Target, small ribosomal subunit protein bS16 from Rickettsia felis: MAVKIRLARGGAKKRPFYRVVVANATAPRDGDFLEKVGTYNPMLASDNSERVVLKKDRIEYWLGTGAKPTERVAKFIEQAGVTLPEKVKKEMEVKAKNRKVRPSKKEAKEA

Starting antibody Fv: VH: QVQLVQSGAEVKKPGSSVKVSCKASGGTLDDSFMHWVRQAPGQGLEWIGRIYWGVLFPNYNQKFKGRATITADKSTSTAYMELSSLRSEDTAVYYCARTIDTSTPYLAYWGQGTLVTVSS VL: QIQLTQSPSSLSASVGDRVTITCSASSSEGYMYWYQQKPGKAPKAWIYYTSNLASGVPSRFSGSGSGTDYTLTISSLQPEDFATYYCQQKYDTTWTFGGGTKVEIK

Predicted structure:
């Protein structure tokens, strides 16, 4: 069973606030989760230390069990000074490489 | 169909521990939670905690943290709830209950209940 | 931690009456869940996602609400509806039940 570390939306309709949660990969975004491991408040300025708050020891535990962070959460984890496992880094590198490979308008016309 | 069968009634002295079992049969367990809920005589329902079958990770009501231990054995499809340092106010019927899966956060299936009586 | 306040704690009504039970959350936005329990029996799931009837629940039952205020309504009370009704909600990983509303016929 795959476990992910991802964002779950909270807060008011026009005042978004996110929880960073560990959940089953198949659970819906507003569904159940196993543990809250942080918060993300996009309404705060980029230099505000409360904008992203992570429970680093809990994140390290879940990463050690093989939990896979989403790309956005992985960025938060690295910015907080937590080293991602090499397997996670490799998967992120492959995903980023595949996303950047898109046919140009010229190439699409020739096909 | 899903069935939850609990262990039998117990009489315990104050200060002791009780361990209630709940055997699940039918259906798929891995994508679901097993919950424990108690009900003192003439009182309402009180959530104790739960365990996620997929990775056997428990969550607890803060009131019971430190006294309750929720575990499970996937090979026997059996969940356990142990409550330590028993007091007379722990006298209650203890239920196991389960969700269908992680996307459906309500208790669809309930065990028959286990009466635990704590008396001197 | 969320608290759920049900009102009333008990009520008496006649067969055919419209009955409304309320459940107020101390905070939170989300869905409300309802259970029916008859004496000596385990609870039964009754309403989920605020307004959806569980399997086998008569259409005279309905649920509604949003934000912090939710209701369970019985449009025409029947003798078999004698029971205690509990609301339930979750916040993060913690589950909370309301105190219950006992419905008595007559």
């Amino acid at each position: 069973m795959a476990v992910k570390i991802r964002l779950a939306r909270g807060g008011a309709k026009k005042r978004p606030f996110y929880r960073v949660v560990v959940a089953n990969a198949t659970a819906p975004r507003d569904g159940d989760f196993l543990e809250k491991v942080g918060t993300y408040n996009p309404m705060l300025a980029s230099d505000n230390s409360e904008r992203v708050v992570l429970k680093k020891d809990r994140i390290e535990y879940w990463l050690g069990t093989g939990a896979k962070p989403t790309e956005r959460v992985a960025k938060f984890i690295e910015q907080a000074g937590v080293t991602l496992p090499e397997k996670v880094k490799k998967e992120m590198e492959v995903k980023a490489k595949n996303r950047k490979v898109r046919p140009s308008k010229k190439e699409a016309k020739e096909a | 169909q899903v069935q939850l069968v609990q262990s039998g009634a117990e009489v315990k002295k104050p200060g002791s521990s009780v361990k209630v079992s709940c055997k699940a049969s039918g259906g798929t367990l891995d994508d679901s939670f097993m919950h424990w809920v108690r009900q003192a005589p003439g009182q309402g329902l009180e959530w104790i905690g739960r365990i996620y079958w997929g990775v056997l990770f428990p969550n607890y009501n803060q009131k019971f943290k430190g006294r309750a231990t929720i575990t499970a054995d996937k090979s026997t499809s059996t969940a356990y709830m142990e409550l330590s340092s028993l007091r007379s106010e722990d006298t209650a019927v203890y239920y196991c209950a389960r969700t269908i899966d992680t996307s459906t956060p309500y208790l669809a299936y309930w065990g028959q209940g286990t009466l635990v009586t704590v008396s001197s | 931690q969320i608290q759920l306040t049900q009102s009333p704690s008990s009520l008496s009504a006649s067969v055919g009456d419209r009955v409304t039970i309320t459940c107020s959350a101390s905070s939170s936005e989300g869905y409300m869940y309802w259970y029916q329990q008859k004496p000596g029996k385990a609870p039964k799931a009754w309403i989920y996602y605020t307004s959806n009837l569980a399997s086998g629940v008569p259409s005279r039952f309905s649920g509604s609400g949003s934000g912090t205020d939710y209701t369970l309504t019985i449009s025409s009370l029947q003798p078999e509806d004698f029971a205690t009704y509990y609301c339930q909600q979750k916040y993060d990983t913690t589950w909370t039940f309301g105190g219950g509303t006992k419905v008595e016929i007559k």

The site on the target centers on Asp32, Phe33 and Leu34, where a loop runs into a strand. Around them lie Asn24, the loop from Thr26 to Pro28, the basic strand residues Arg19 and Lys36, and a helix bearing Trp62. Numbering is sequential along each chain. Every structure and binding effect described here is computed, not measured.

Q: What does heavy-chain Val55Trp + heavy-chain Ser103Trp + light-chain Asp92Trp do?

A: Predicted affinity decreases sharply. The original residues touch target Trp62, touch target Pro28 and form salt bridges with target Arg19 and Lys36, respectively. Three bulky rings may not fit, but the complex is too uncertain to show why it suffers.

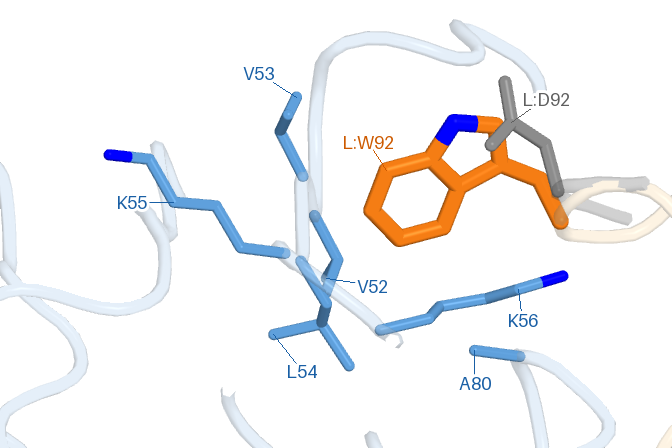
Light-chain Asp92Trp, with binders superimposed, beside target Leu54, Lys55 and Lys56; the old side chain is gray, the new orange and the target's residues blue. Only one of the repeated predictions is pictured each time, with dashes for its possible hydrogen bonds; a bond that most other predictions lack is treated as absent in the text.

Q: What about heavy-chain Val55Phe alone?

A: The modelled interaction gets much weaker, and the binder's placement is unreliable. This CDR-H2 valine rests against target Trp62, where an aromatic ring may lack room.

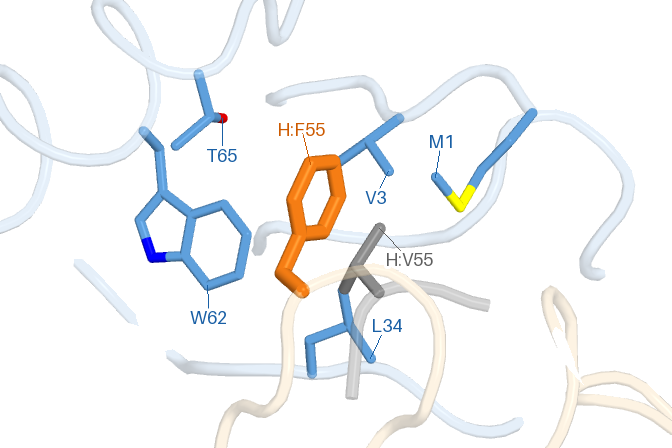
Heavy-chain Val55Phe with target Met1, Val3 and Trp62.

Q: How does heavy-chain Phe33Asn, in CDR-H1, fare?

A: It is computed to be highly unfavorable. The phenylalanine lies against target Asp32 and Leu34. A small polar amide probably cannot replace that surface, though no dependable structure confirms this.

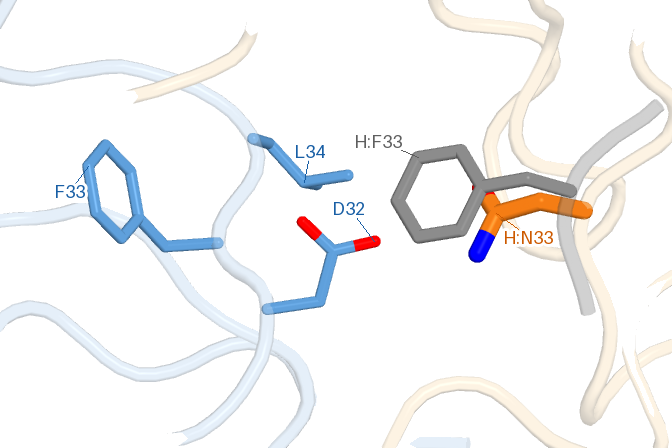
Heavy-chain Phe33Asn with target Asp32, Phe33 and Leu34.

Q: What follows from heavy-chain Arg50Tyr, in CDR-H2?

A: Predicted binding is far weaker, with an uncertain geometry. The arginine forms a salt bridge with target Asp32 and hydrogen-bonds to the backbone of target Phe33. Neutral tyrosine cannot supply that charge pairing, a likely cause.

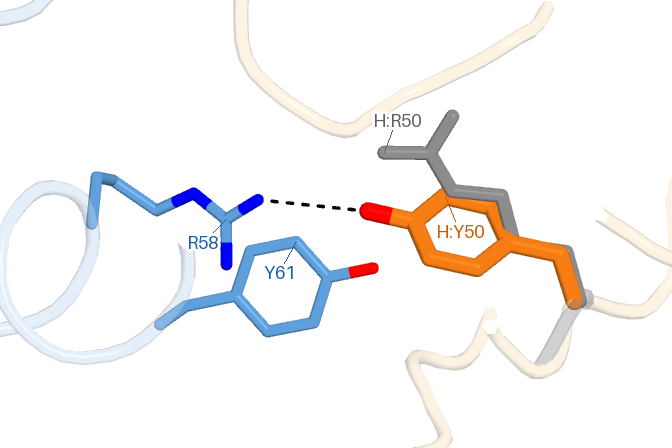
Heavy-chain Arg50Tyr, with binders superimposed, beside target Arg58 and Tyr61.

Q: What does heavy-chain Leu29Ile + Leu56Gly + Thr102Ile do?

A: Predicted affinity decreases. Only the last position steadily meets the target, its isoleucine settling against Asn24. Meanwhile heavy-chain Asp31 loses its hydrogen bond to that residue, and light-chain Asp92 its salt bridge to target Arg19. These losses may outweigh the added packing, but no single mutation can be blamed.

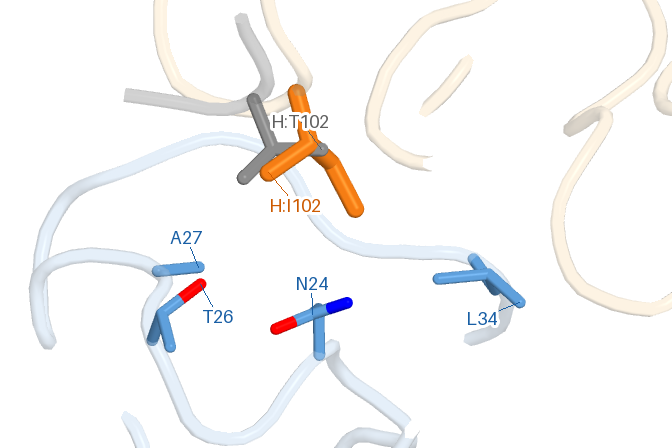
Heavy-chain Thr102Ile with target Asn24, Thr26 and Ala27.

Q: And heavy-chain Phe57Tyr, in CDR-H2?

A: Predicted binding is about the same. The ring stays against target Leu34 and Trp62, and tyrosine adds hydrogen bonds to target Glu35 and Arg58. Hydrogen bonds to target Asn24 disappear elsewhere, perhaps cancelling the gain.

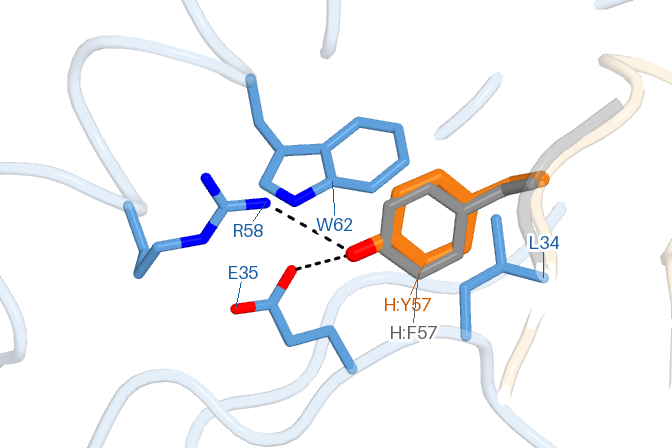
Heavy-chain Phe57Tyr with target Leu34, Glu35, Arg58 and Trp62.

Q: What is the effect of light-chain Trp95Leu?

A: The modelled interaction holds roughly level. This CDR-L3 tryptophan only grazes target Asp32, and leucine makes no lasting contact, suggesting that the large ring contributes little.

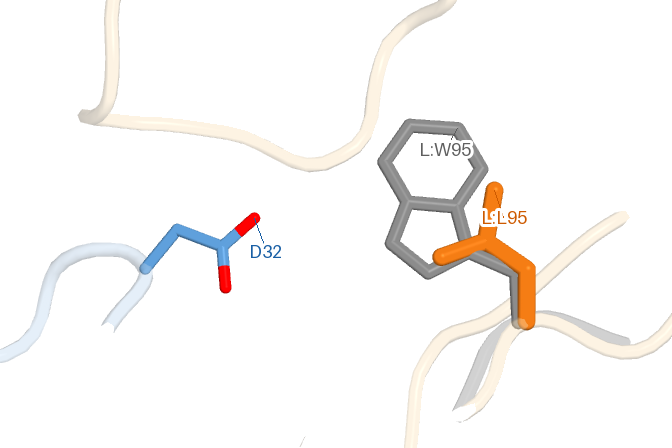
Light-chain Trp95Leu with target Asp32.

Q: How does heavy-chain Phe33Glu + Phe57Trp + Thr102His fare?

A: Predicted affinity decreases steeply, and no trustworthy complex emerges. Two rings that touch target Leu34 change at once, and the glutamate could repel target Asp32, though the mutations' effects cannot be separated.

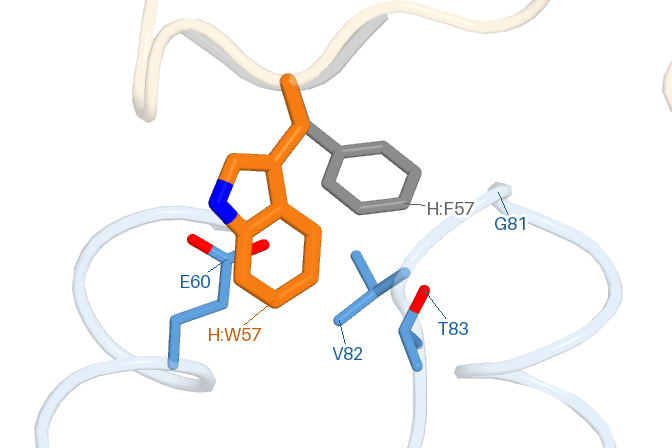
Heavy-chain Phe57Trp, with binders superimposed, beside target Glu60, Val82 and Thr83.

Q: What does light-chain Tyr31Lys, in CDR-L1, do?

A: Predicted binding is stronger, and this variant replaces the starting sequence as the working design. Neither side chain steadily touches the target, so contacts do not explain the gain. Longer-range attraction to the target's acidic loop is one possibility.

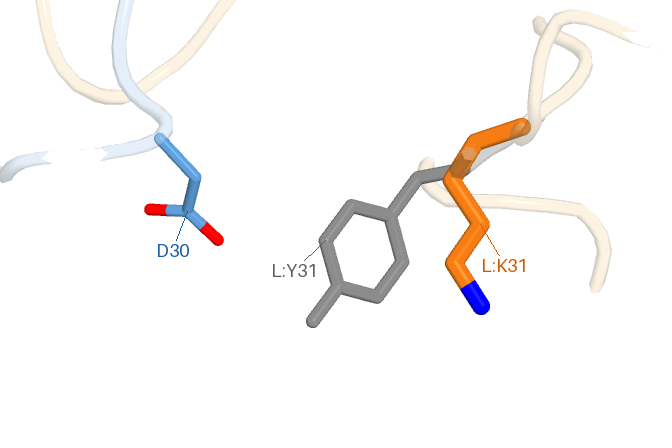
Light-chain Tyr31Lys with target Asp30.

Q: What happens with heavy-chain Phe57His?

A: Predicted affinity is essentially unchanged, so phenylalanine stays. The smaller ring gives up target Glu35 but still reaches target Leu34 and Trp62, which appears sufficient.

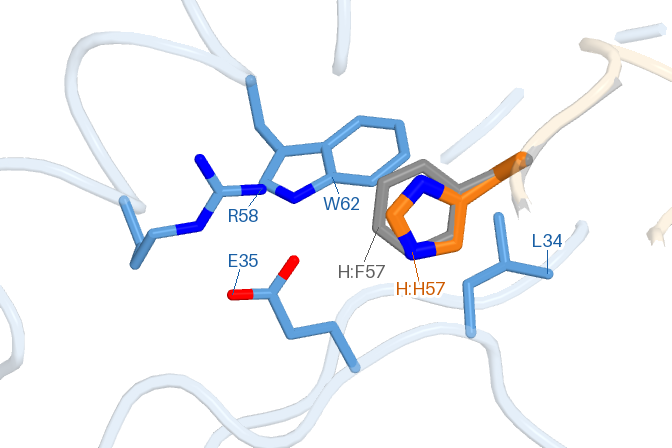
Heavy-chain Phe57His with target Leu34, Glu35 and Trp62.

Q: What about heavy-chain Arg50Val?

A: The modelled interaction gets far weaker, leaving the binding geometry in doubt. Valine is short and uncharged, so, as with tyrosine, losing the salt bridge to target Asp32 is a plausible reason.

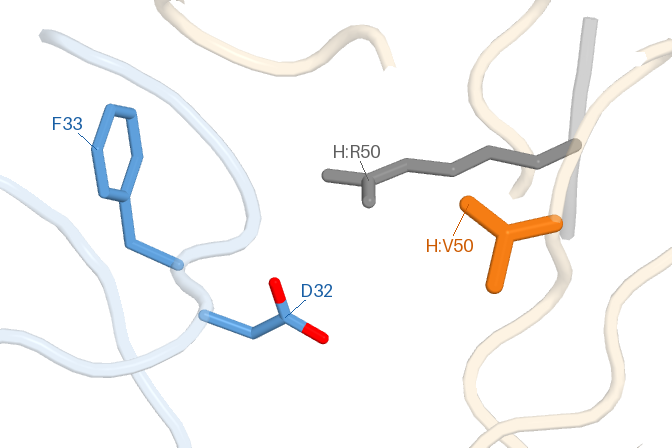
Heavy-chain Arg50Val with target Asp32 and Phe33.

Q: How does heavy-chain Phe33Trp fare?

A: It is computed to be favorable and joins the working design. Packing shifts from target Asp32 and Leu34 to target Phe33 and Leu34, while heavy-chain Thr102 gains a hydrogen bond to target Thr26 and contact with Ala27. Given the earlier asparagine result, this spot seems to suit a broad aromatic surface.

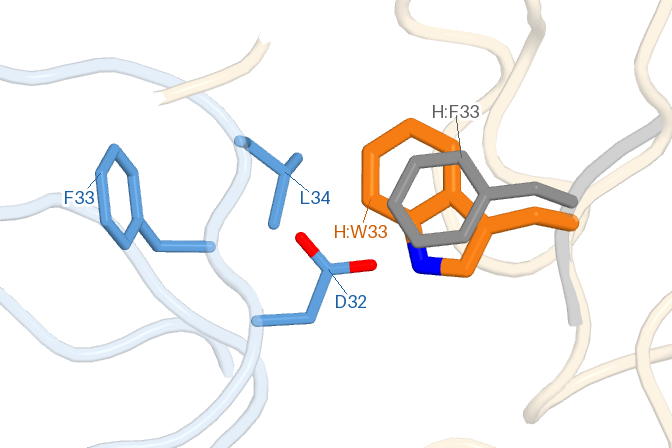
Heavy-chain Phe33Trp with target Asp32, Phe33 and Leu34.

Q: What does heavy-chain Phe57His do in this new background?

A: Predicted binding again hardly moves, and the mutation is set aside. Histidine now hydrogen-bonds to the backbone of target Leu34, but heavy-chain Thr102 loses its bond to target Thr26, possibly an even trade.

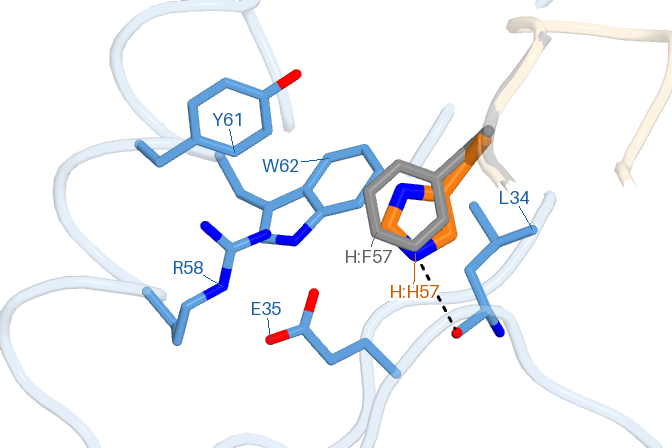
Heavy-chain Phe57His with target Leu34, Tyr61 and Trp62.

Q: What follows from heavy-chain Trp33Phe + Thr104Asn + Leu107Ser?

A: Predicted affinity decreases. The restored phenylalanine returns to target Asp32 and Leu34, and neither mutated CDR-H3 position holds a contact. Heavy-chain Thr102 loses its bond to target Thr26, and heavy-chain Asp101 approaches the like-charged target Asp32. This fits the earlier preference for tryptophan, although the other mutations may contribute.

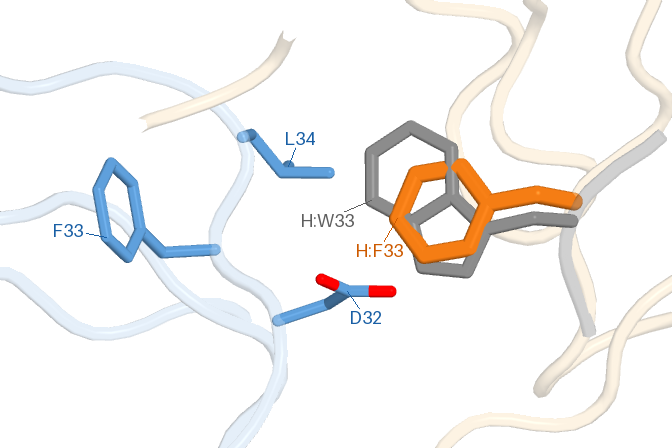
Heavy-chain Trp33Phe with target Asp32, Phe33 and Leu34.

Q: And heavy-chain Tyr52Phe + Phe57His + Pro105Thr?

A: Predicted affinity increases, and all three enter the working design. Phenylalanine drops tyrosine's hydrogen bond to target Asn24 but still lies against Asn24 and Leu34. Histidine bonds to the backbone of target Leu34, and threonine reaches target Asp32, where proline has no stable contact. Heavy-chain Asp31 and Thr102 also gain hydrogen bonds to target Thr26. This variant alone cannot apportion the credit.

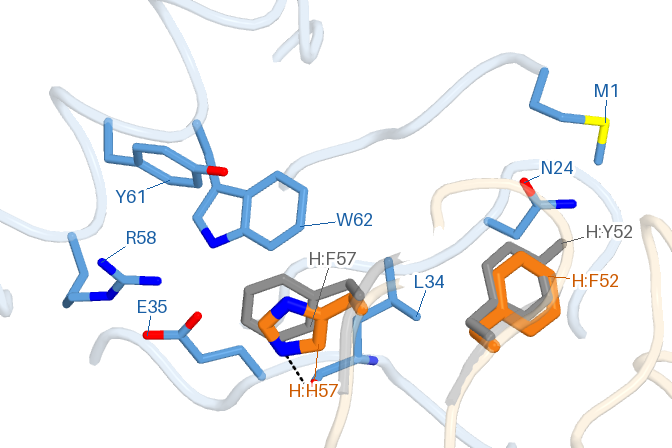
Heavy-chain Phe57His and Tyr52Phe with target Asn24, Leu34 and Trp62.

Q: What does the reversal heavy-chain Phe52Tyr do?

A: The modelled interaction gets weaker, so phenylalanine stays. The restored hydroxyl bonds to target Asn24, but heavy-chain Asp31 loses its bonds to target Asn24 and Thr26. This isolates a benefit of phenylalanine in this background, perhaps because the hydroxyl competes with a more useful polar network.

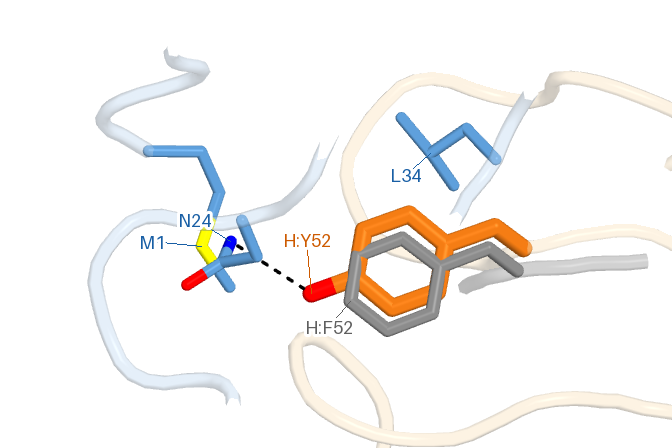
Heavy-chain Phe52Tyr with target Met1, Asn24 and Leu34.

Q: How does heavy-chain Thr102Met + light-chain Tyr91Gln + light-chain Asp92Met fare?

A: The combination is computed to be unfavorable. Both methionines pack against the target, but threonine's hydrogen bonds to target Thr26 and aspartate's salt bridges to target Arg19 and Lys36 vanish. Glutamine loses only a glancing contact with that arginine. Nonpolar bulk seems a poor substitute for these polar pairings, though the individual costs are unknown.

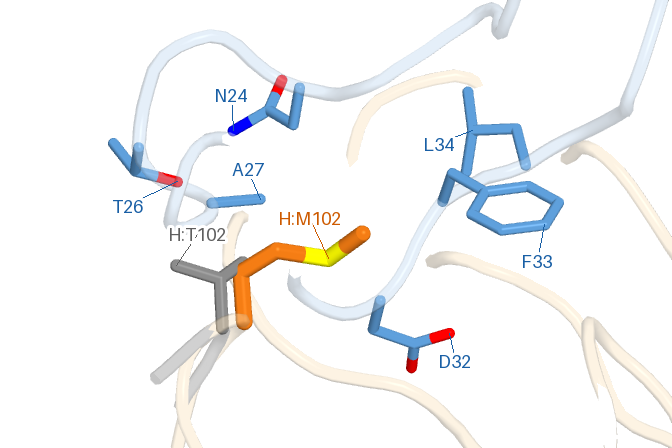
Heavy-chain Thr102Met with target Asn24, Thr26, Ala27 and Asp32.

Q: What is the effect of heavy-chain Thr105Arg?

A: Predicted binding is weaker. Arginine keeps the contact with target Asp32 and adds Gly31, yet forms no salt bridge. The contacts offer no clear cause; another long cation may be hard to accommodate where heavy-chain Arg50 already pairs with the acid.

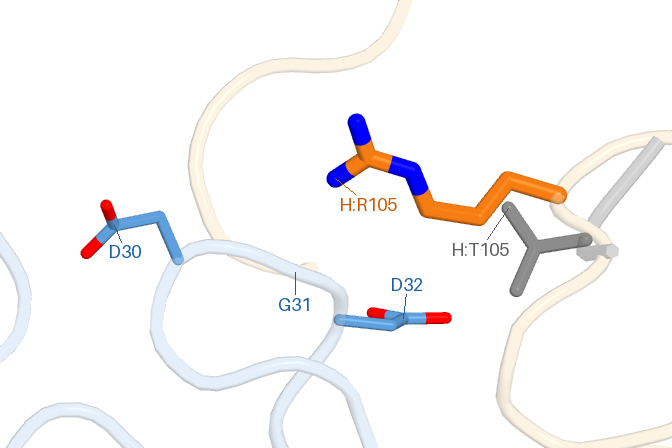
Heavy-chain Thr105Arg with target Asp30, Gly31 and Asp32.

Q: What does heavy-chain His57Met + heavy-chain Ser103Leu + light-chain Glu29Tyr do?

A: Predicted affinity decreases greatly. Methionine keeps target Trp62 but loses both the packing and the backbone bond at target Leu34. Leucine touches target Pro28 as serine does, while tyrosine gives up glutamate's faint contact with target Arg19. Losing the hold on Leu34 may matter, but that mutation is not tested alone.

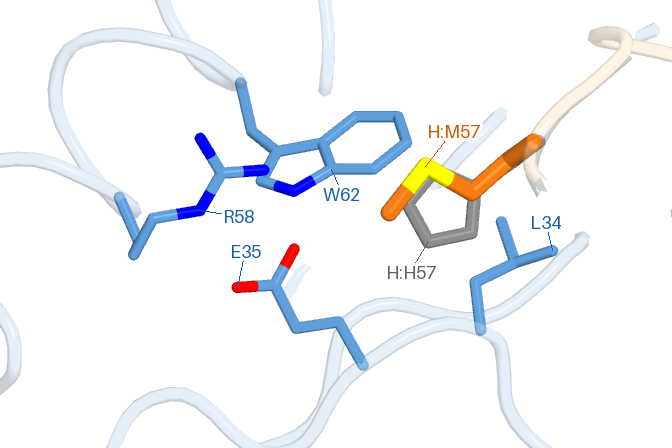
Heavy-chain His57Met with target Leu34, Glu35 and Trp62.

The best design overall carries light-chain Tyr31Lys and heavy-chain Phe33Trp + Tyr52Phe + Phe57His + Pro105Thr. Its predicted binding is far stronger than that of the starting antibody, and its interface is modelled with confidence.

Final sequence: VH: QVQLVQSGAEVKKPGSSVKVSCKASGGTLDDSWMHWVRQAPGQGLEWIGRIFWGVLHPNYNQKFKGRATITADKSTSTAYMELSSLRSEDTAVYYCARTIDTSTTYLAYWGQGTLVTVSS VL: QIQLTQSPSSLSASVGDRVTITCSASSSEGKMYWYQQKPGKAPKAWIYYTSNLASGVPSRFSGSGSGTDYTLTISSLQPEDFATYYCQQKYDTTWTFGGGTKVEIK

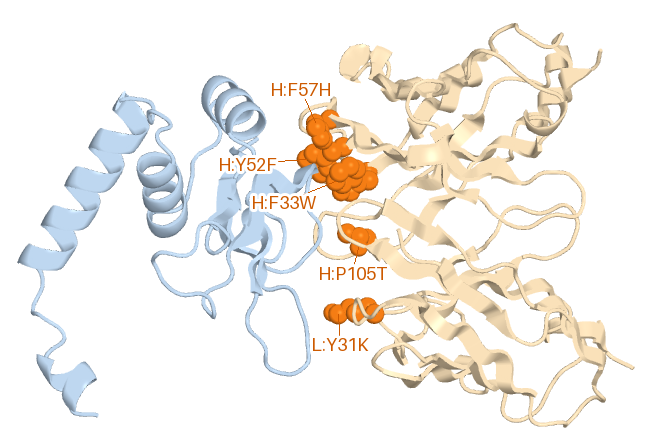
The whole final complex, with the target pale blue, the binder pale orange and side chains that differ from the start as orange spheres.

The predictions favor a binder that pairs with the target's charges and surrounds its Leu34 with rings. In the final model, heavy-chain Arg50 and light-chain Lys90 form salt bridges with target Asp32, while light-chain Asp92 pairs with target Arg19 and Lys36. Around target Leu34, heavy-chain position 33 does best with tryptophan, which in that model also hydrogen-bonds to target Asp32. Heavy-chain position 52 prefers phenylalanine to tyrosine, and heavy-chain position 57 accepts phenylalanine, tyrosine or histidine about equally. Heavy-chain His57 and Asn59 both bond to the backbone of target Leu34.

Near target Asn24 and Thr26, the models favor small hydrogen-bonding side chains, such as heavy-chain Asp31 and Thr102. Lysine is preferred to tyrosine at light-chain position 31, despite making no steady contact.

The predictions argue against replacing heavy-chain Arg50, putting a small polar residue at heavy-chain position 33, or installing an aromatic ring at heavy-chain position 55 or arginine at heavy-chain position 105. Less directly, they also discourage trading polar pairings for nonpolar bulk. An added contact appears worthwhile only when it does not cost more useful ones nearby.